The starting design is a 69-residue minibinder that lays two helices against bacterial aspartate 1-decarboxylase, mostly along the C-terminal stretch of the target sequence.

Target sequence: MLRCFLRAKIHRAMLTGADRDYIGSISIDPALLRAADIAPFEQVDVYNVDNGERLTTYAIEGKPGEICLNGAAACKGEPGQRVIIAAYAYLTPEDVPALAPRVVICGPGNVMIAPQ

Starting design: SNLTPRQRRERDEMIQELREEFEELAAYYEKVSAAVKKHPDSKALQKEEAETRAELVAINARIADLLAL

Backbone model:
């Protein structure tokens, strides 16, 4: 039996854009993707802390500091709003003990805050 | 970590200094970012914002390197 677990989370990210005329996705600073171990085209959930909207989309690489909702996702937020980007994994029981969720916290400019 | 207790204290002191520098520079970054919003066509302010962000990234990378010791 597979069970779904949080694998990665990018917390306190600030939307820098919303582009209705692009292919549905979320553009994310590559440094944040690497720190969270999220690959391009990987499915992510996005939770908008400021308006309560939630969506499922896929990640693509953006510019440094960029967090942009593209396509239909652009209706779910505006620049300056805060979001949580979450990735999940389906694990077998034997893989669960090795799960170590990656949590990346953004500071100003969507710069990752170093771990404590 | 392979650090001695003395080396660990020295590393932690350096990390604390870098965290303080990060906080000060982050506050400056927010002021520059606000100025960019007021003057969106200013290339000088855009450049200052980008350079300040790059400095924040560099400080964070140095802290990460020290934490890996």
């Amino acid at each position: 039996m597979l069970r779904c677990f949080l694998r990665a989370k990018i917390h306190r990210a600030m939307l820098t854009g919303a582009d209705r005329d692009y292919i549905g996705s979320i553009s994310i600073d590559p440094a944040l993707l690497r720190a969270a171990d999220i690959a391009p085209f990987e499915q992510v959930d996005v939770y908008n802390v400021d308006n309560g909207e939630r969506l499922t989309t896929y990640a693509i690489e953006g510019k440094p500091g960029e967090i942009c909702l593209n396509g239909a996702a652009a209706c779910k937020g505006e620049p300056g709003q805060r979001v949580i980007i979450a990735a999940y994994a389906y694990l077998t029981p034997e893989d669960v003990p090795a799960l170590a969720p990656r949590v990346v916290i953004c500071g100003p400019g969507n710069v990752m805050i170093a771990p404590q | 970590s392979n650090l001695t207790p003395r080396q660990r204290r020295e590393r932690d002191e350096m990390i604390q200094e870098l965290r303080e520098e990060f906080e000060e520079l982050a506050a400056y970054y927010e002021k520059v970012s606000a100025a960019v919003k007021k003057h969106p066509d200013s290339k000088a302010l855009q450049k200052e914002e980008a350079e300040t962000r790059a400095e924040l990234v560099a400080i964070n990378a140095r802290i990460a390197d020290l934490l890996a010791l």

From the binder's first helix, Ala26, Tyr29 and Glu30 gather around target Pro108, Phe22 rests on target Val111, and Arg19 hydrogen-bonds to the backbone of target Pro115. From the second helix, Arg53 forms a salt bridge with target Asp29, hydrogen-bonds to the backbone of target Gly109 and lies against target Pro64 and Val111. Binder Leu56 and Val57 also cover that valine. Binder Asn60 hydrogen-bonds to the target backbone at Met112 and Ala114, and binder Ile63 touches the same alanine.

All structures and effects described here come from calculation, not from laboratory measurement. Each design is made from and compared with the current lead, initially the starting design, and every substitution is in the binder.

A64L, in the second helix, is predicted to improve binding. Ala64 has no lasting contact with the target, whereas the longer leucine reaches target Met112 and Pro115. Covering these nonpolar side chains appears to outweigh the loss of the hydrogen bond from binder Asn60 to target Met112. This design becomes the current lead.

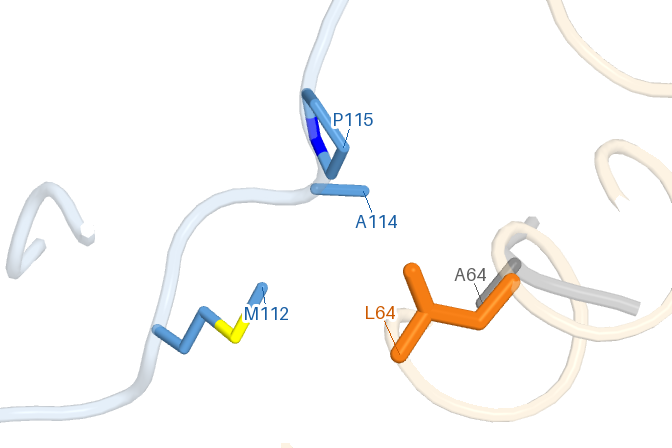
A64L is shown with target Met112, Ala114 and Pro115, with the old side chain in gray, the new one in orange and target residues in blue. Only one of the repeated predictions is pictured each time, with dashes for its possible hydrogen bonds; only those that persist from model to model count as bonds in the text.

The design combining R19T, N60W and I63M is predicted to bind far worse. In the current lead, all three positions engage target Ala114, with Arg19 and Asn60 hydrogen-bonding to its backbone. The variant cannot be placed reliably on the target, so its contacts are unknown. A bulky tryptophan may not fit where asparagine approaches the backbone, but the substitutions cannot be judged separately, and none is kept.

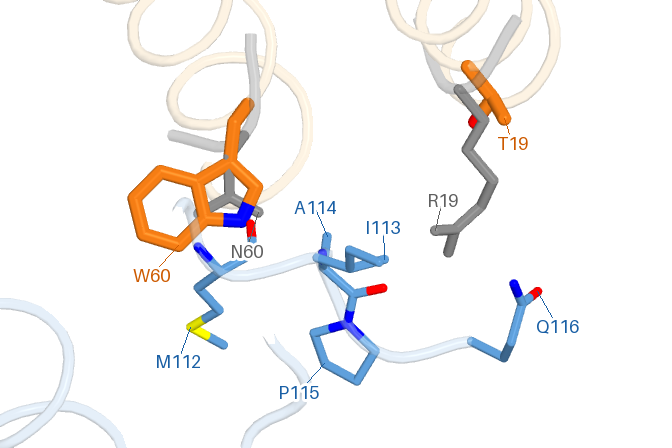
N60W and R19T are laid onto the earlier pose beside target Met112 through Gln116.

L56E is strongly disfavored by the calculation and is dropped. Leu56, in the second helix, lies against target Val111, and with glutamate there no dependable binding mode emerges. The likely reason is the cost of stripping water from a charged group to place it against a hydrocarbon side chain.

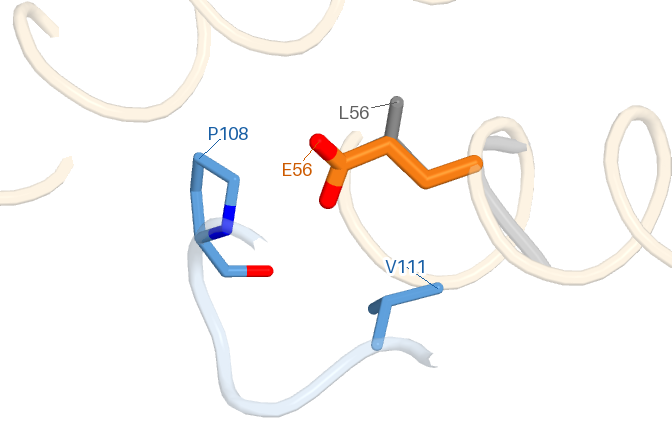
L56E is superimposed on the earlier pose near target Pro108 and Val111.

Near the end of the second helix, L67P is predicted to weaken binding. Leu67 touches target Pro115, while proline makes no persistent contact, and binder Arg19 also loses its hydrogen bond to target Ala114. Proline lacks the amide hydrogen that a helix relies on, so it may loosen the last turn as well as remove a nonpolar contact. Leucine stays.

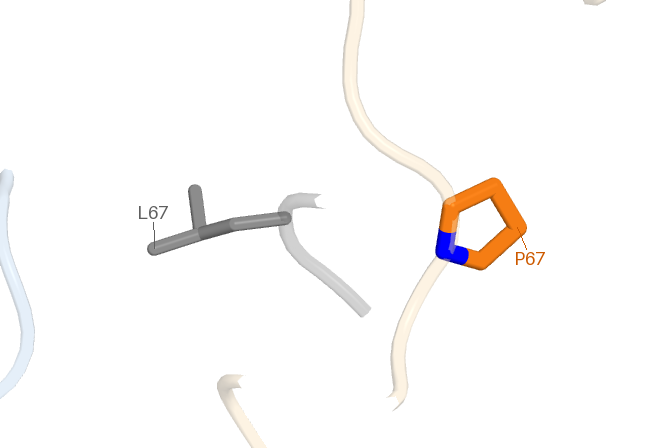
L67P is shown with the old binder laid onto the new pose.

A61F is predicted to strengthen binding greatly. Ala61, in the second helix, does not engage the target, but phenylalanine extends to Ala31, Arg34 and Ala35 on a target helix. Small alanines and the aliphatic stem of an arginine plausibly make a good bed for a flat, nonpolar ring. Elsewhere, binder Val57 gains target Ala31, binder Phe22 gains target Ala114, and binder Arg53 adds a hydrogen bond to the backbone of target Asn110. In exchange, binder Ala26 and Tyr29 leave target Pro108, and binder Arg19 loses its bond to target Ala114. The current lead now carries A61F and A64L.

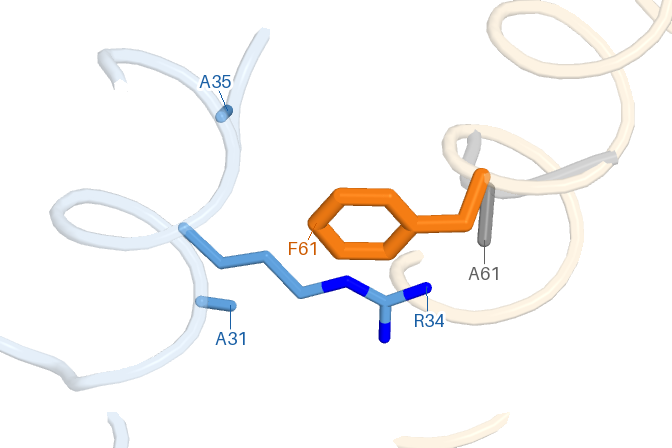
A61F is shown with target Ala31, Arg34 and Ala35, with the old binder laid onto the new pose.

Together, S1N, V57T and N60S are predicted to impair binding. Position 1 stays clear of the target, Thr57 only grazes the target Ala31 that valine rested on, and Ser60 keeps asparagine's contacts, including the hydrogen bond to target Met112. Binder Phe61 and Leu64 gain contact with that methionine, but binder Phe22 loses target Val111 and binder Arg53 loses its bond to target Asn110. Poorer nonpolar packing may be responsible, although no single substitution can be blamed. The set is discarded.

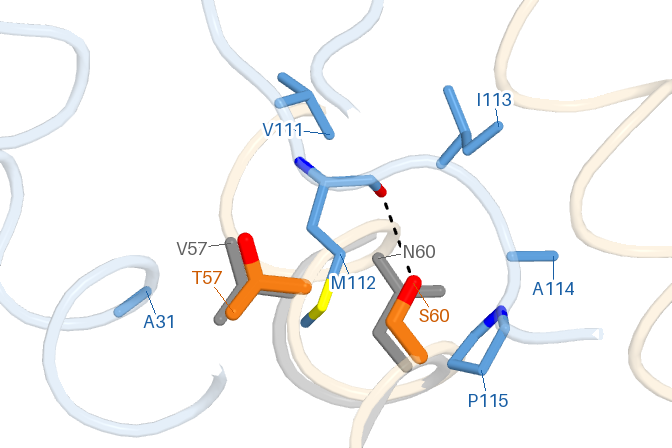
N60S and V57T appear with target Ala31 and Val111 through Pro115.

With F61Y, the design is predicted to bind much worse. Tyrosine still meets target Ala31 and Arg34 and adds a hydrogen bond to the backbone of the former, but it loses target Ala35. The new bond apparently does not repay the cost of fitting a hydroxyl into this patch, and phenylalanine is retained.

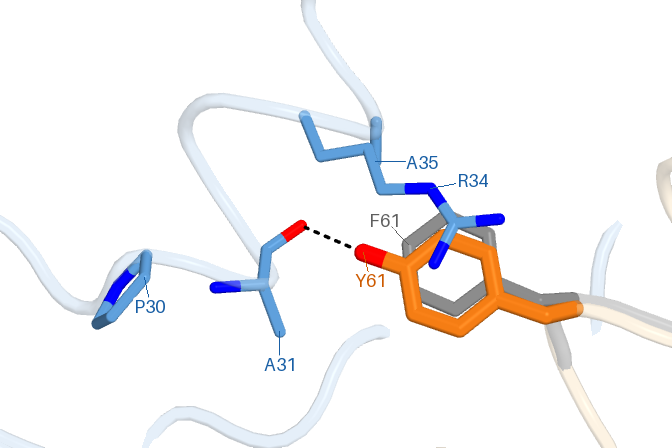
F61Y is shown beside target Pro30, Ala31, Arg34 and Ala35.

F61I is predicted to be very harmful and is not kept. Isoleucine loses phenylalanine's hold on the target helix, and other contacts largely return to their earlier pattern: binder Ala26 and Tyr29 regain target Pro108, while binder Phe22 leaves target Ile113 and Ala114. Taken with alanine and tyrosine, this suggests that position 61 needs both reach and a nonpolar tip.

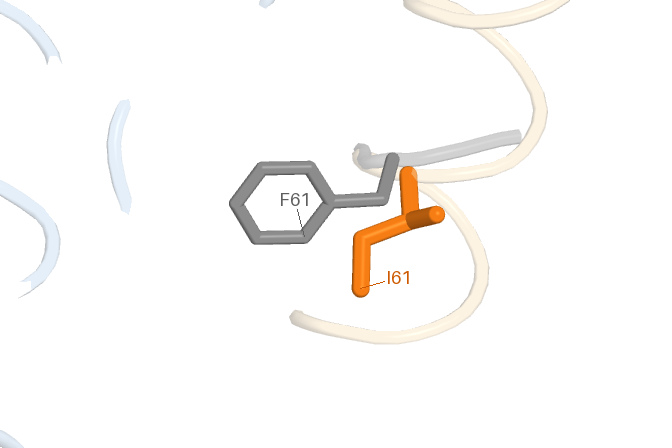
F61I is shown with the old binder superimposed on the new pose.

In the first helix, the combination of R19Y, Y29F and S33I is favored by the calculation. Tyr19 keeps arginine's hydrogen bond to the backbone of target Pro115 and trades contact with target Gln116 for Ala114. Phe29 settles on target Val111, which tyrosine only brushed, and Ile33 reaches target Pro108, where serine had no stable contact. The added nonpolar packing seems to more than offset binder Arg53 losing its salt bridge to target Asp29 and its hydrogen bond to target Asn110. All three substitutions pass into the current lead.

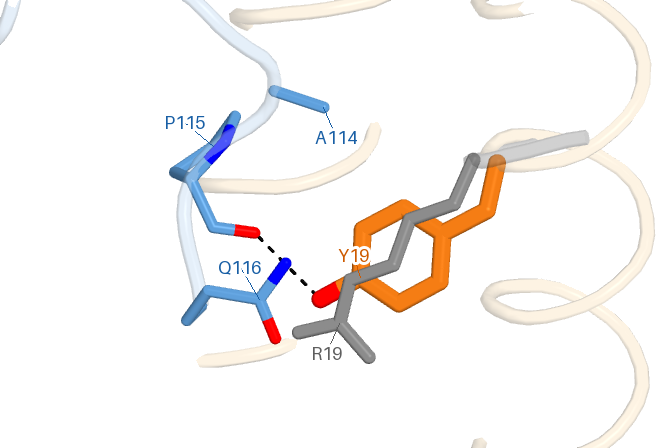
R19Y is shown with target Ala114, Pro115 and Gln116.

R53V, L56V and L64V are jointly predicted to impair binding severely. In the current lead, Arg53 spans target Pro64, Gly109 and Val111, Leu56 shares that valine, and Leu64 covers target Pro115. The variant yields no trustworthy placement and is set aside. Valine is shorter than each residue it replaces and less suited to a helix, so lost reach and a less stable second helix could both contribute.

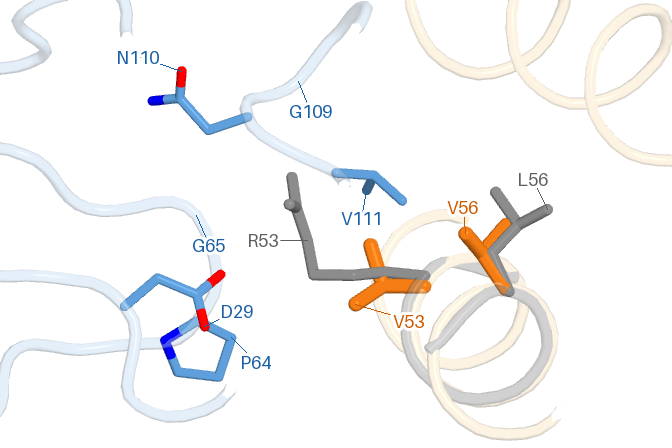
R53V and L56V are laid onto the earlier pose near target Asp29, Pro64, Gly109 and Val111.

N60M is predicted to be harmful. Methionine lies along target Met112, Ile113 and Ala114 but cannot reproduce asparagine's hydrogen bond to the backbone of target Met112. Binder Phe22, Arg53 and Leu67 also lose contact with target Ala114, Val111 and Pro115, respectively. A compact polar group seems a better match for this stretch of backbone, and Asn60 remains.

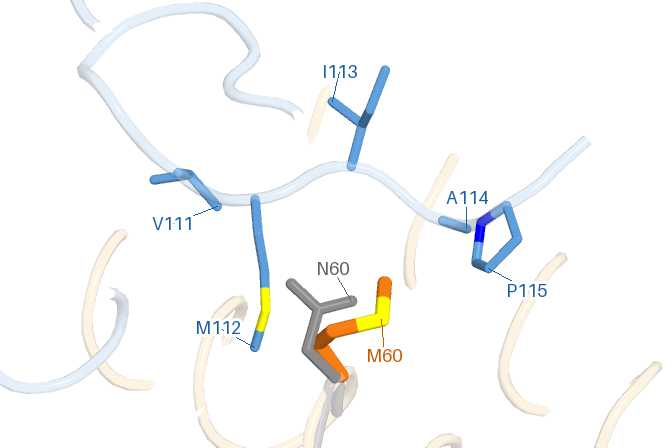
N60M is shown along target Val111 through Pro115.

I33L is predicted to be harmless but brings no gain. Leucine rests on target Pro108 just as isoleucine does, which suggests that the branching of the side chain matters little here. The current lead keeps Ile33.

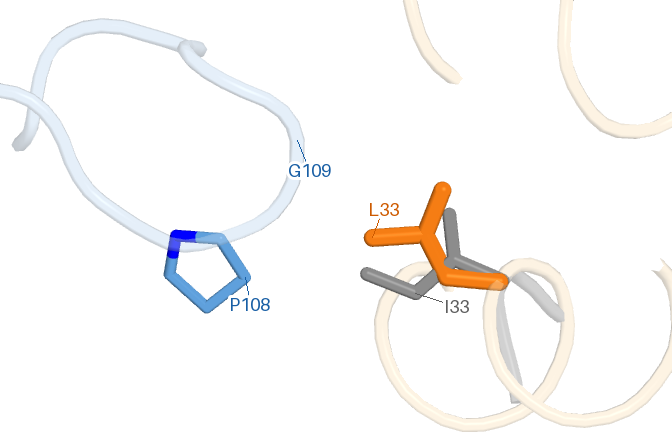
I33L appears next to target Pro108 and Gly109.

R53K is predicted to weaken binding sharply. Arginine lies against target Pro64 and Val111 while hydrogen-bonding to the backbone of target Gly109, and the lysine variant has no reliable bound arrangement. Because lysine preserves the positive charge, the position probably depends on arginine's length and its flat, hydrogen-bonding guanidinium group. Arg53 is retained.

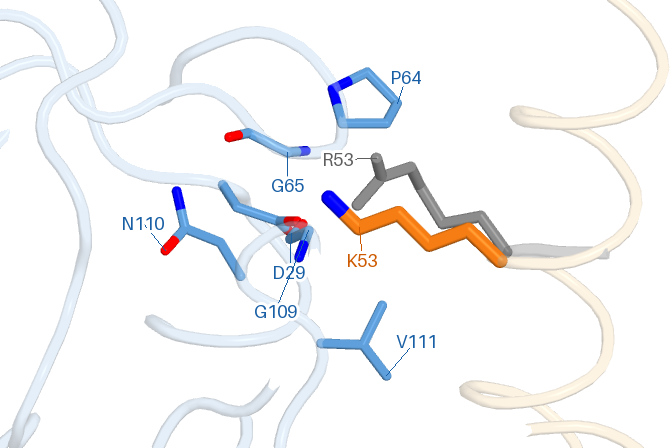
R53K is superimposed on the earlier pose near target Asp29, Pro64, Gly109 and Val111.

Y19R, which restores the starting residue, is predicted to leave binding about the same. Both side chains hydrogen-bond to the backbone of target Pro115, with arginine leaning on target Gln116 in place of Ala114. The earlier gain in the first helix therefore probably comes from Y29F, S33I or both. Tyr19 stays in the current lead.

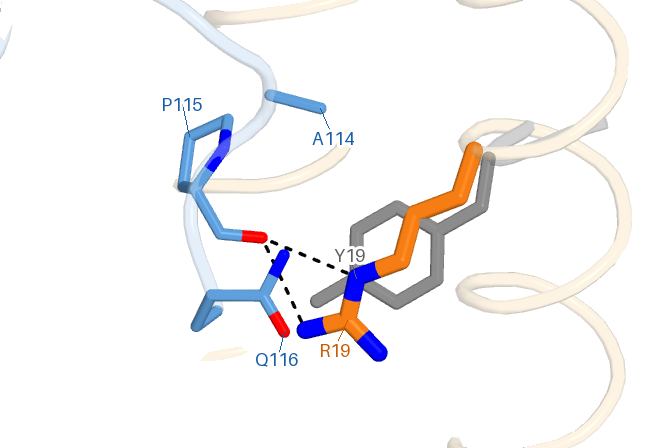
Y19R is shown beside target Ala114, Pro115 and Gln116.

The calculation disfavors N60I, and it is not adopted. Isoleucine touches target Met112 and Ala114 but gives up the backbone hydrogen bond. Binder Tyr19 gains packing against target Pro115, while binder Arg53 loses target Val111 and binder Leu67 loses target Gln116. As with methionine, nonpolar contact does not appear to replace the polar interaction.

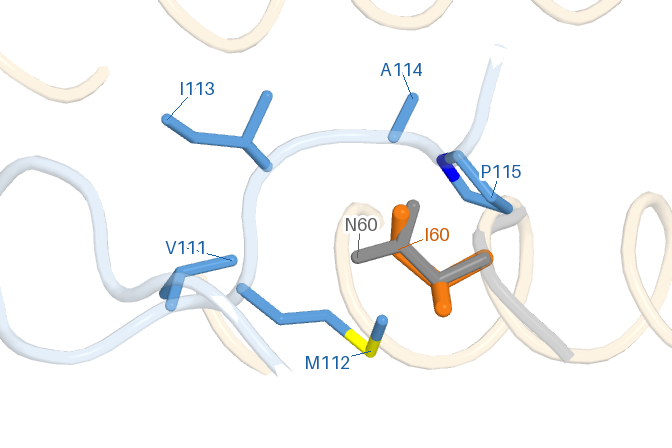
N60I appears with target Val111 through Pro115.

The design with S1N, I33M and L67M is predicted to bind about as well as the current lead, which it does not replace. Position 1 remains off the interface, Met33 keeps target Pro108 and adds Gly109, and Met67 covers target Pro115 and Gln116 as leucine does. Both ends of the interface seem to accept a different nonpolar side chain of similar size.

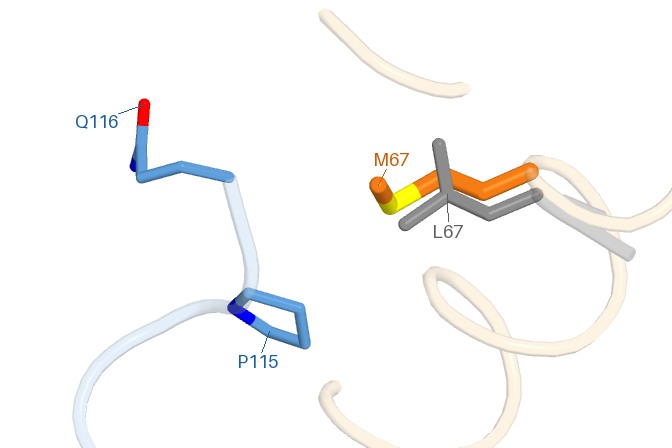
L67M is shown with target Pro115 and Gln116.

F22L, in the first helix, is predicted to impair binding. Phenylalanine spans target Val111, Ile113 and Ala114, whereas leucine makes only glancing contact with the alanine. Binder Leu64 gains target Met112, but this apparently cannot make up for the broad ring. Phe22 is kept.

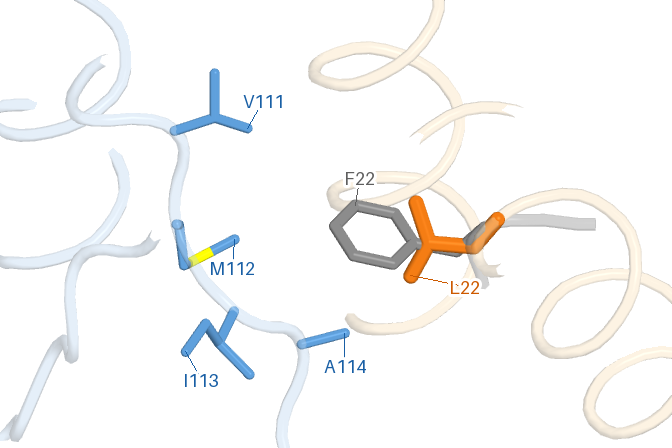
F22L is shown against target Val111 through Ala114.

Y19T is predicted to be roughly neutral and is not carried forward. Threonine loses tyrosine's hydrogen bond to target Pro115 and scarcely reaches target Ala114. The contacts alone would suggest a penalty, so these interactions near the end of the target chain probably contribute little.

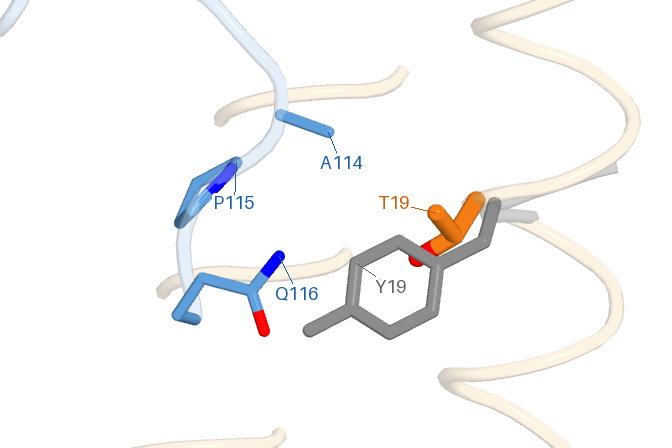
Y19T appears beside target Ala114, Pro115 and Gln116.

The best design overall carries R19Y, Y29F, S33I, A61F and A64L. It is predicted to bind far better than the starting design, and its interface is modelled with confidence.

Final design: SNLTPRQRRERDEMIQELYEEFEELAAYFEKVIAAVKKHPDSKALQKEEAETRAELVAINFRILDLLAL

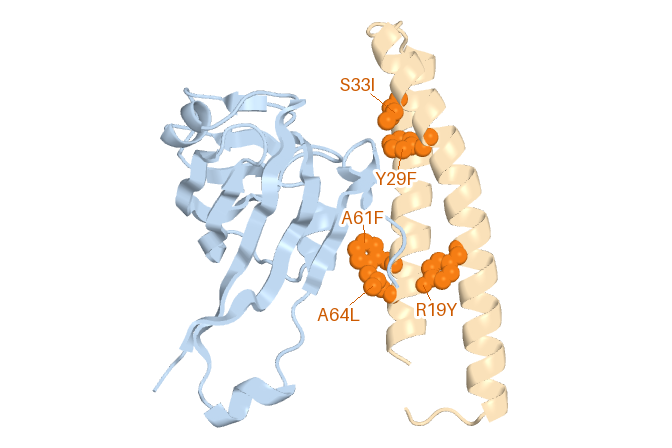
The whole final complex is shown with the target in pale blue, the binder in pale orange and side chains that differ from the start as orange spheres.

For this target, the predictions favor a binder that covers target Pro108 through Pro115 with nonpolar side chains, hydrogen-bonds to that backbone and reaches the neighboring target helix at Ala31, Arg34 and Ala35. On the binder, this means phenylalanine at 61 for the helix, phenylalanine at 22 and leucine at 56 around target Val111, and leucines at 64 and 67 over target Pro115. Nonpolar residues at binder positions 29 and 33 are favored as a pair. The preferred polar anchors are binder Arg53, for the backbone of target Gly109, and binder Asn60, for that of target Met112.

Binder position 19 tolerates varied side chains, 33 accepts isoleucine, leucine or methionine, and 67 appears to accept methionine. The predictions argue against a negative charge at 56, lysine at 53, nonpolar replacements at 60, a shorter or hydroxyl-tipped side chain at 61, leucine at 22 and proline at 67.